# Fitting a nanobody to elongation factor 1-beta

The site on elongation factor 1-beta from Archaeoglobus fulgidus posed a problem of mixed chemistry. Its strands and loops displayed hydrophobic side chains among charged ones, so a binder had to cover nonpolar surface without burying charges unpaired.

Target sequence: MGSVMMKIRVMPSDVDVDLNEVLEKIKNIQMEGVEIRDSAIQPIAFGLKAIVLMAVMPDMEGIGDRYIEEIGKIEGVESVEIEDMELL

Starting nanobody: ELQLVESGGGLVQAGGSLTVSCAASGFTLSGNFVGWSRQAPGKERELVAAIKAGGKAYYADTVKGRFTISRDNAKNTLYLQMNSLKPEDTAMYYCAKDRFTFDSFSWYWGQGTQVTVSG

This is the structural model for those sequences.
């Protein structure tokens, strides 16, 4: 069974959202097989910042969509975007 | 295919107004962070306005109070209304969509539309 690496951006609802708290909540998402390999808080523009994630998960139908959906439920998250997906 | 096509540029006198438009395809404006940059001859490109998926708009200090960014989600079109134009606003204006990687943030641009402010 292969793995997929997903590069994900988590955009906050406003500049005043505590992205460290959001990141901790992301790390606490319990989904079997999903592992965050790296994360960062990336400046964007106009004082706005986003979380960028490098996450690895099983190459299984629907697991990526469910992970994105769980991240989107976190308070302060406006949108979750996939930059790239790579088979490992 | 992602495409950004700007239009509406032209010659306008100082103190005047102009609206530029950007037709987007290959993605939806309402779900993305999009904006406008400009580049005058011999100058670096400057992001002047942007609007997030949730609708909040941001402006550079150089244009705040004079420029208004907006979008028409039904037409997938982004607008920049420019009022109280100054000769220093003369530039090629580019529609922009964010592009991120884990290591860096950047923008996709269109071909641009020329705005020239005389007087």
């Amino acid at each position: 069974m292969g793995s997929v690496m997903m590069k994900i951006r988590v955009m906050p609802s406003d500049v005043d959202v505590d992205l460290n708290e959001v990141l901790e909540k992301i790390k606490n998402i319990q989904m079997e097989g999903v592992e965050i390999r790296d994360s960062a808080i990336q400046p964007i523009a106009f004082g706005l910042k986003a979380i960028v994630l490098m996450a690895v998960m099983p190459d299984m139908e629907g697991i990526g969509d469910r992970y994105i959906e769980e991240i989107g439920k976190i308070e302060g998250v406006e949108s979750v975007e996939i930059e790239d997906m790579e088979l490992l | 295919e992602l495409q950004l096509v700007e239009s509406g540029g032209g010659l306008v006198q100082a103190g005047g107004s102009l609206t530029v438009s950007c037709a987007a395809s290959g993605f939806t404006l309402s779900g993305n962070f999009v904006g406008w940059s400009r580049q005058a001859p011999g100058k670096e490109r400057e992001l002047v306005a942007a609007i997030k998926a949730g609708g909040k708009a941001y402006y550079a200090d150089t244009v705040k109070g004079r420029f208004t960014i907006s979008r028409d989600n039904a037409k997938n079109t982004l607008y920049l209304q420019m009022n109280s134009l100054k000769p220093e606003d003369t530039a090629m204006y580019y529609c922009a969509k964010d592009r991120f990687t884990f290591d860096s943030f950047s923008w996709y641009w269109g071909q641009g539309t020329q705005v020239t402010v005389s007087g």

Numbering is sequential along each chain and follows no antibody scheme. Every structure and outcome here was a computed prediction, and none was measured in a laboratory. Each variant was made from, and compared with, the template, meaning the best design so far.

## Asp98→Lys + Phe100→His + Ser104→His

With these substitutions, predicted binding dropped. Binder Asp98 had formed a salt bridge with target Arg9, while Phe100 had covered target Ile8, Arg9, Val52 and Glu83. The variant could not be placed reliably, so repulsion between the new lysine and that arginine remained a conjecture.

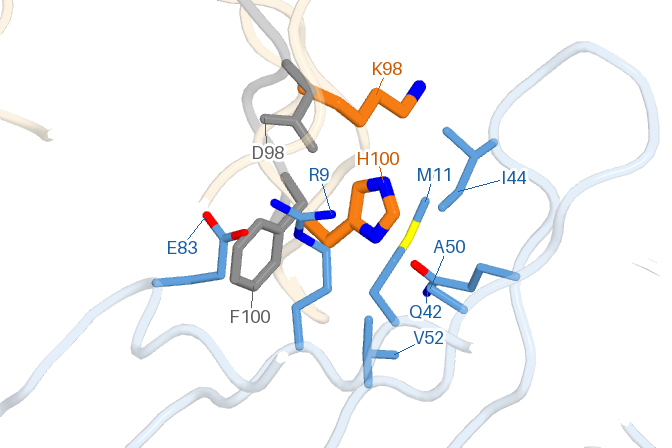
Phe100→His and Asp98→Lys near target Arg9, Val52 and Glu83, with old side chains gray, new ones orange and target residues blue. Throughout, dashed lines are the polar contacts of just the one model drawn; the text counts only contacts that most of the models share.

## Tyr58→Phe + Asp98→Asn + Phe100→Trp

Modelled binding was worse than the template's. Asn98 gave up the salt bridge, and Trp100 left target Ile8 and Glu83 for Met11, Ile44 and Ala50. New hydrogen bonds from the binder's CDR1 loop apparently did not compensate.

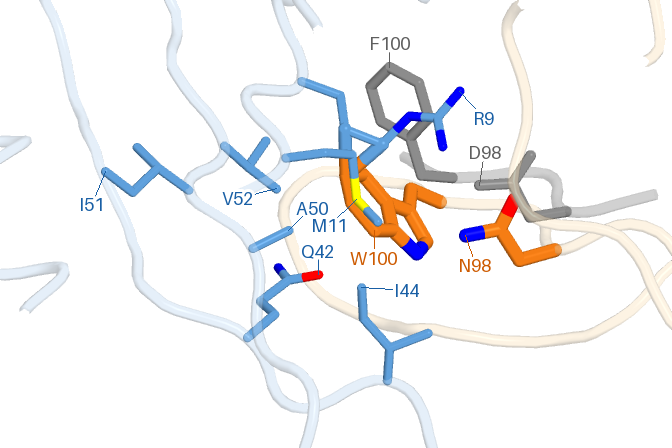
Phe100→Trp and Asp98→Asn near target Arg9, Met11 and Ile44.

## Tyr58→Ile + Phe100→Trp + Phe105→Thr

This variant looked like a poorer binder in the prediction. Trp100 hydrogen-bonded to target Glu81, and Thr105 to the backbone of target Pro43. However, binder Phe33, Ala50 and Lys52 lost contact with target Met11, Phe46 and Leu48, respectively, which may have outweighed those gains.

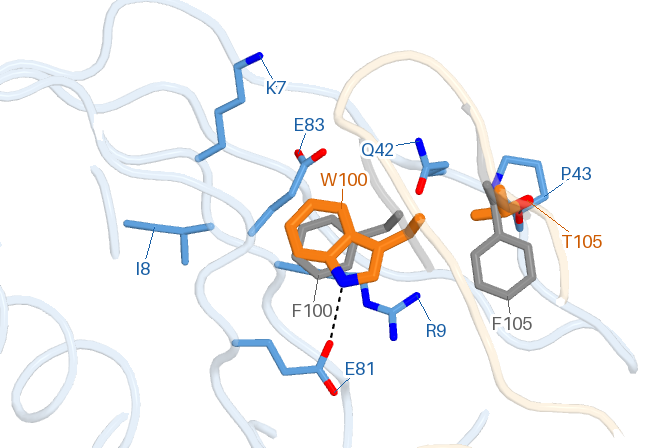
Phe100→Trp and Phe105→Thr near target Gln42, Pro43 and Glu81.

## Lys52→Leu + Phe102→Tyr

Once these substitutions were made, the predicted interaction strengthened, and both entered the template. Leu52 surrendered a salt bridge with target Glu78 but stayed against target Leu48. Tyr102 still covered target Val52, Leu53 and Met54, adding a hydrogen bond to Asp38 and backbone bonds to Gln42 and Glu83. A ring tipped with a hydroxyl plausibly suited this acid-edged hydrophobic patch, although neither substitution was tested alone.

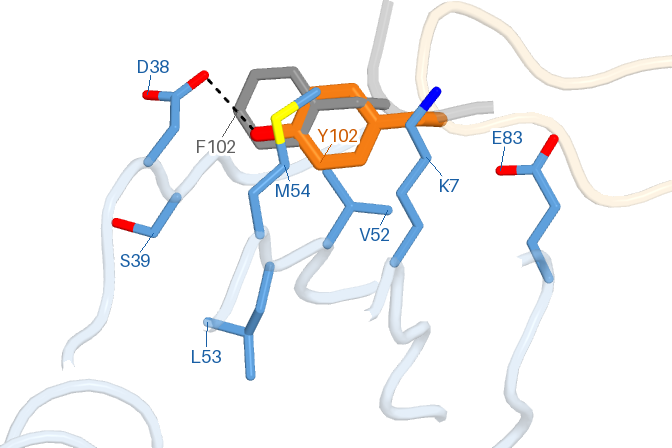
Phe102→Tyr near target Asp38, Val52 and Met54.

## Ala53→Arg

When Ala53→Arg was tried, computed binding held steady, and the template kept alanine. Arginine retained contact with target Glu78, hydrogen-bonded to Ser79 and paired with Glu81. The cost of ordering and desolvating a long charged side chain may have cancelled the benefit.

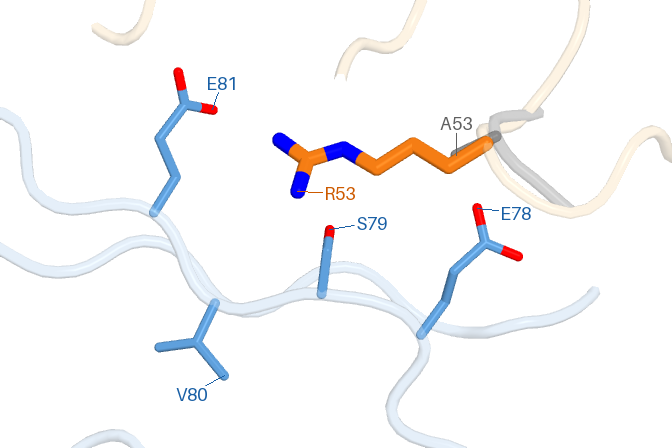
Ala53→Arg near target Glu78, Ser79 and Glu81.

## Asp98→Asn + Phe100→Trp

Predicted binding after this pair was weaker than the template's. The salt bridge to target Arg9 became a hydrogen bond from a neutral amide. Trp100 reached target Lys7 and Gln42, while binder Tyr102 lost its hold on target Val52, Leu53 and Glu83, suggesting a less well seated CDR3 loop.

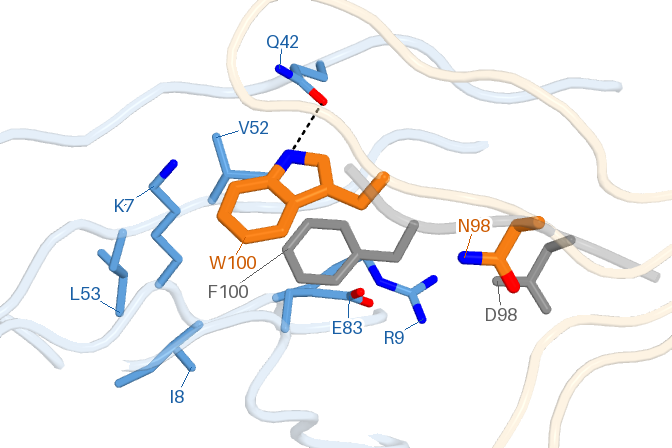
Phe100→Trp and Asp98→Asn near target Lys7, Arg9 and Gln42.

## Ala50→Tyr + Phe105→Gln

As modelled, this variant appeared to bind less well. Gln105 preserved contact with target Ile44, and Tyr50 extended beyond target Phe46 to Ala45 and Leu48. Yet binder Leu52, Ala53 and Lys56 each lost a contact, so the larger ring may have displaced its CDR2 neighbours.

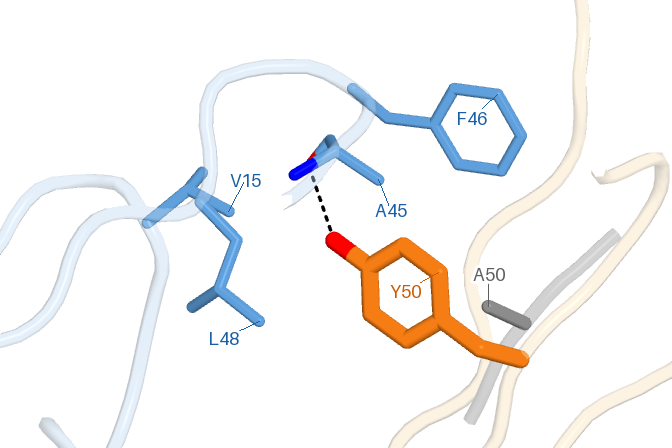
Ala50→Tyr near target Ala45, Phe46 and Leu48.

## Tyr102→Lys

This substitution undermined the predicted interaction. Lysine formed a salt bridge with target Asp38 but abandoned Val52, Leu53 and Met54. Covering that hydrophobic patch seemed to matter more than pairing with the charge at its edge.

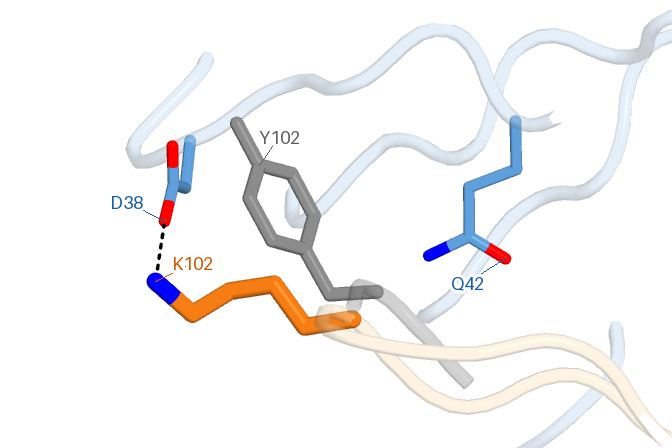
Tyr102→Lys near target Asp38 and Gln42, with the old binder superimposed on the new pose.

## Ala50→Phe + Phe100→Glu

With this pair, computed binding fell sharply, and no dependable arrangement of the complex emerged. Binder Phe100 had lain against target Glu83, which a carboxylate might repel, and a ring replacing Ala50 might crowd target Phe46. Neither explanation could be checked.

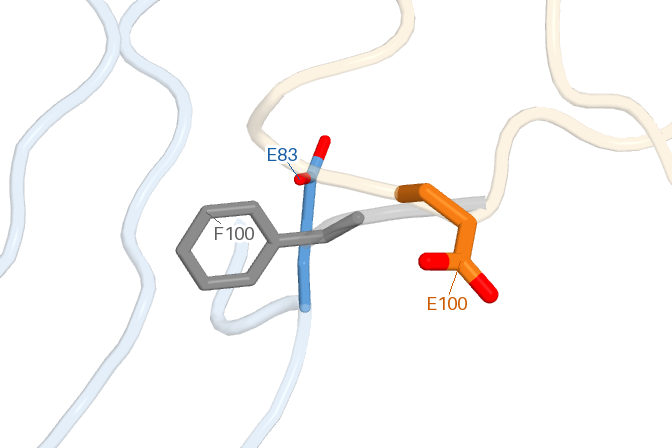
Phe100→Glu near target Glu83, with the old binder superimposed on the new pose.

## Phe33→Trp + Lys56→Arg + Asp98→Tyr

Expected binding was far worse than the template's. Binder Phe33 had rested on target Met11, Ile44 and Leu48, while Lys56 and Asp98 had paired with target Asp14 and Arg9. All three side chains grew, but the variant's placement was too uncertain to reveal a cause.

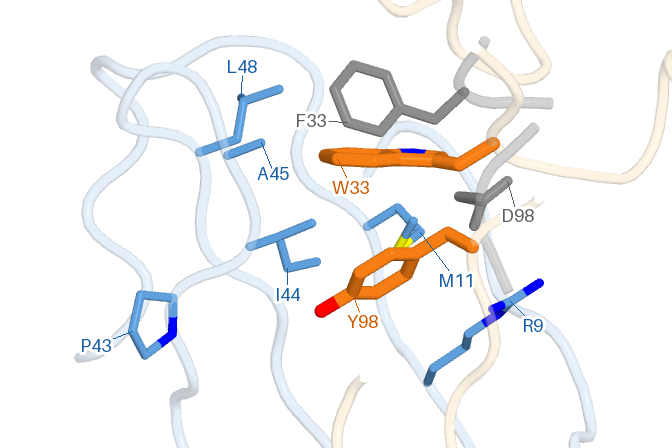
Phe33→Trp and Asp98→Tyr near target Arg9, Met11 and Ile44.

## Tyr58→Trp + Thr101→His

The prediction made this variant look like a weaker binder. Trp58 lacked the tyrosine's hydrogen bonds to target Asp14 and Val15, although His101 gained one to target Glu83. Binder Phe33 also left target Met11, and Gly54 lost its backbone bond to target Glu78, suggesting that added bulk disturbed the wider fit.

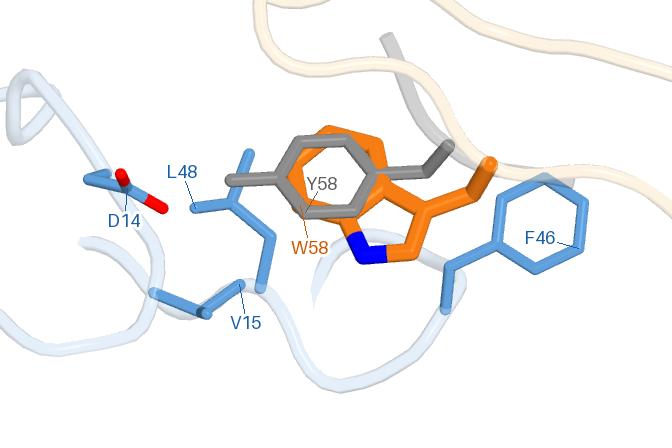
Tyr58→Trp near target Asp14, Val15 and Phe46.

## Phe100→Trp

Made alone, Phe100→Trp strengthened the modelled interaction and was carried forward. The larger indole kept the contacts with target Ile8, Arg9, Val52 and Glu83, reached Ile82, and hydrogen-bonded to Glu81, which a phenyl ring cannot do. The same substitution on the same template had fared worse alongside Asp98→Asn, pointing to the value of that binder aspartate.

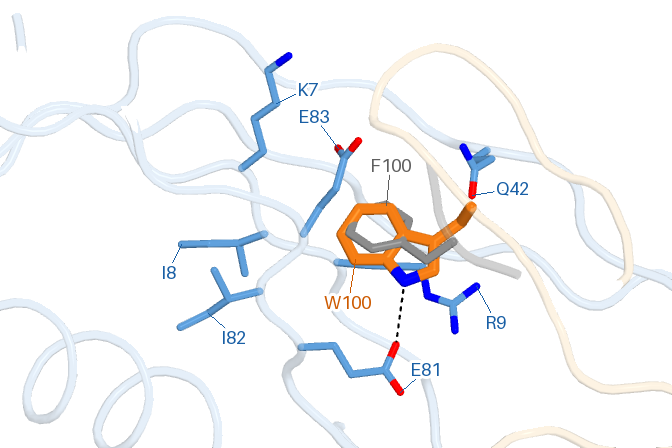
Phe100→Trp near target Arg9, Glu81 and Ile82.

## Trp100→Phe + Thr101→Gly + Tyr102→Val

When these were tried, predicted binding dropped steeply. Phe100 retained only target Glu81 and Ile82, Gly101 lost the backbone bond to target Gln42, and Val102 left the hydrophobic patch. Shrinking three consecutive side chains probably removed much of CDR3's fit to the strands.

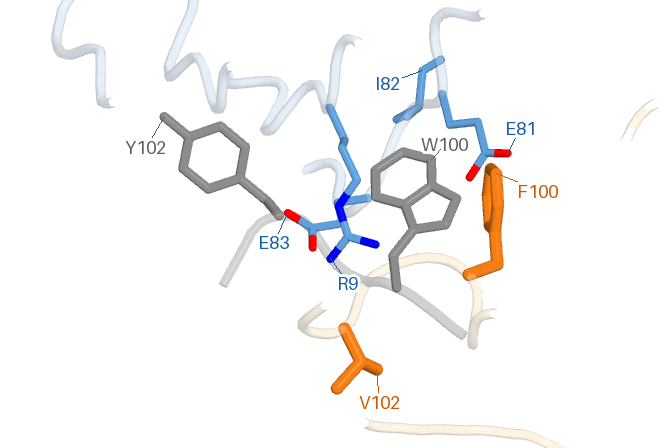
Tyr102→Val and Trp100→Phe near target Arg9, Glu81 and Ile82, with the old binder superimposed on the new pose.

## Trp100→Phe + Phe105→Tyr

Computed binding fell below the template's. Tyr105 gained a hydrogen bond to target Arg9 but left Gln42, and Phe100 no longer reached target Glu81 or Ile82. Giving up the indole was the likely cost.

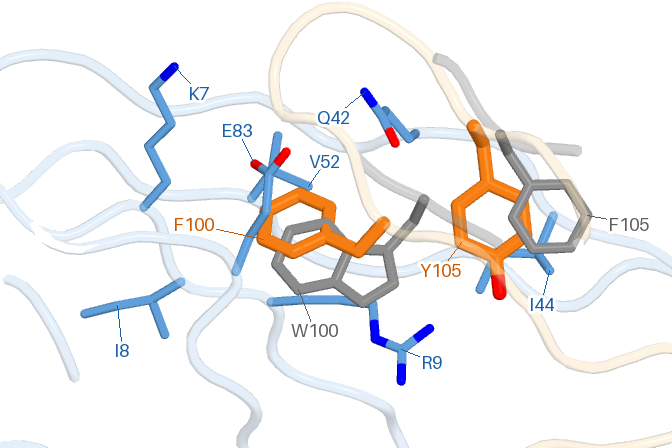
Trp100→Phe and Phe105→Tyr near target Arg9, Ile44 and Val52.

## Ala50→Ile + Asp103→Tyr

This variant looked neither better nor worse in the model and was not kept. Ile50 met target Phe46 as alanine had, and Tyr103 reached target Met54. Binder Phe33 lost contact with target Leu48, perhaps offsetting the gain.

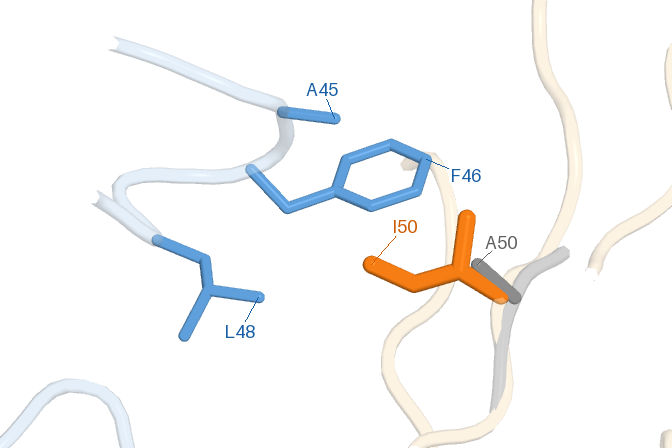
Ala50→Ile near target Ala45, Phe46 and Leu48.

## Tyr58→Met + Tyr59→Val + Phe105→Gln

Once these were made, the predicted interaction grew stronger, and all three joined the template. Met58 stayed against target Phe46 but lacked the hydrogen bonds to Asp14 and Val15. Val59, like its predecessor, only grazed target Phe46, and Gln105 kept contact with target Gln42 and Ile44. These contacts did not explain the improvement.

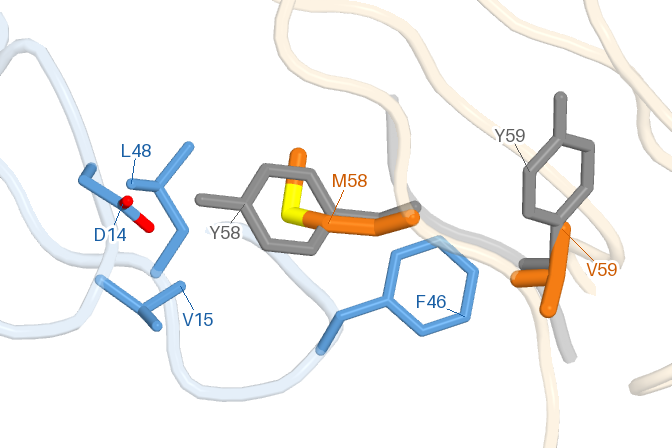
Tyr58→Met and Tyr59→Val near target Asp14, Val15 and Phe46.

## Leu52→His + Gln105→Leu

With this pair, modelled binding declined greatly. Leu105 touched the same residues as glutamine, and His52 added contacts with target Met11, Pro12 and Glu78. However, binder Ala53 lost both its backbone bond and its packing with target Glu78. A dislodged CDR2 was one possible cause, but the substitutions were not tested separately.

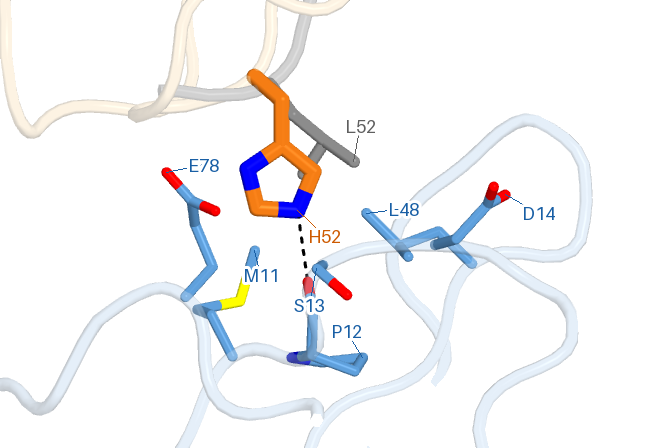
Leu52→His near target Met11, Pro12 and Glu78.

## The resulting design and the target's preferences

The best design carried Lys52→Leu + Tyr58→Met + Tyr59→Val + Phe100→Trp + Phe102→Tyr + Phe105→Gln and was predicted to bind far better than the start.

Final sequence: ELQLVESGGGLVQAGGSLTVSCAASGFTLSGNFVGWSRQAPGKERELVAAILAGGKAMVADTVKGRFTISRDNAKNTLYLQMNSLKPEDTAMYYCAKDRWTYDSQSWYWGQGTQVTVSG

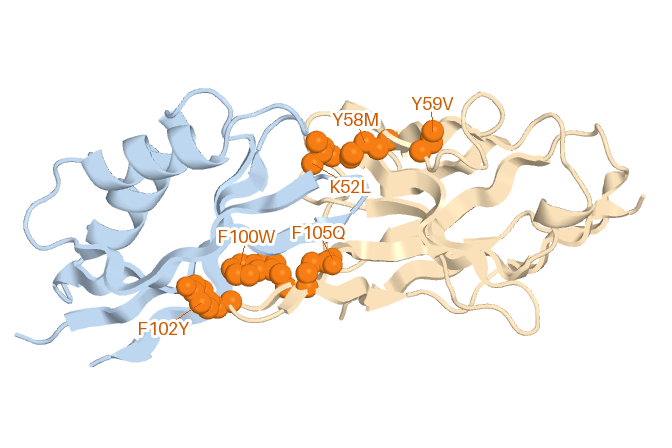
The final complex, with the target pale blue, the binder pale orange and side chains that differ from the start as orange spheres.

In the binder's CDR3, the predictions favored aromatic side chains that also donate hydrogen bonds: Trp100 beside target Glu81, and Tyr102 across target Val52, Leu53 and Met54 with a bond to Asp38. They also favored an acidic Asp98 opposite target Arg9, as every variant that replaced it fared worse.

Around target Ile44, Phe46 and Leu48, the favored design used nonpolar binder residues: Phe33, Leu47, Ala50, Leu52 and Met58. Binder Gln105 bordered this patch, Lys56 paired with target Asp14, and the backbone of Ala53 and Gly54 held target Glu78. Evidence for these side chains was less direct because it came mostly from combined substitutions.

The predictions argued against charged or smaller residues at binder positions 100 and 102 and, more tentatively, against aromatic rings at position 50. An added hydrogen bond or salt bridge seldom helped when existing packing was lost along the way.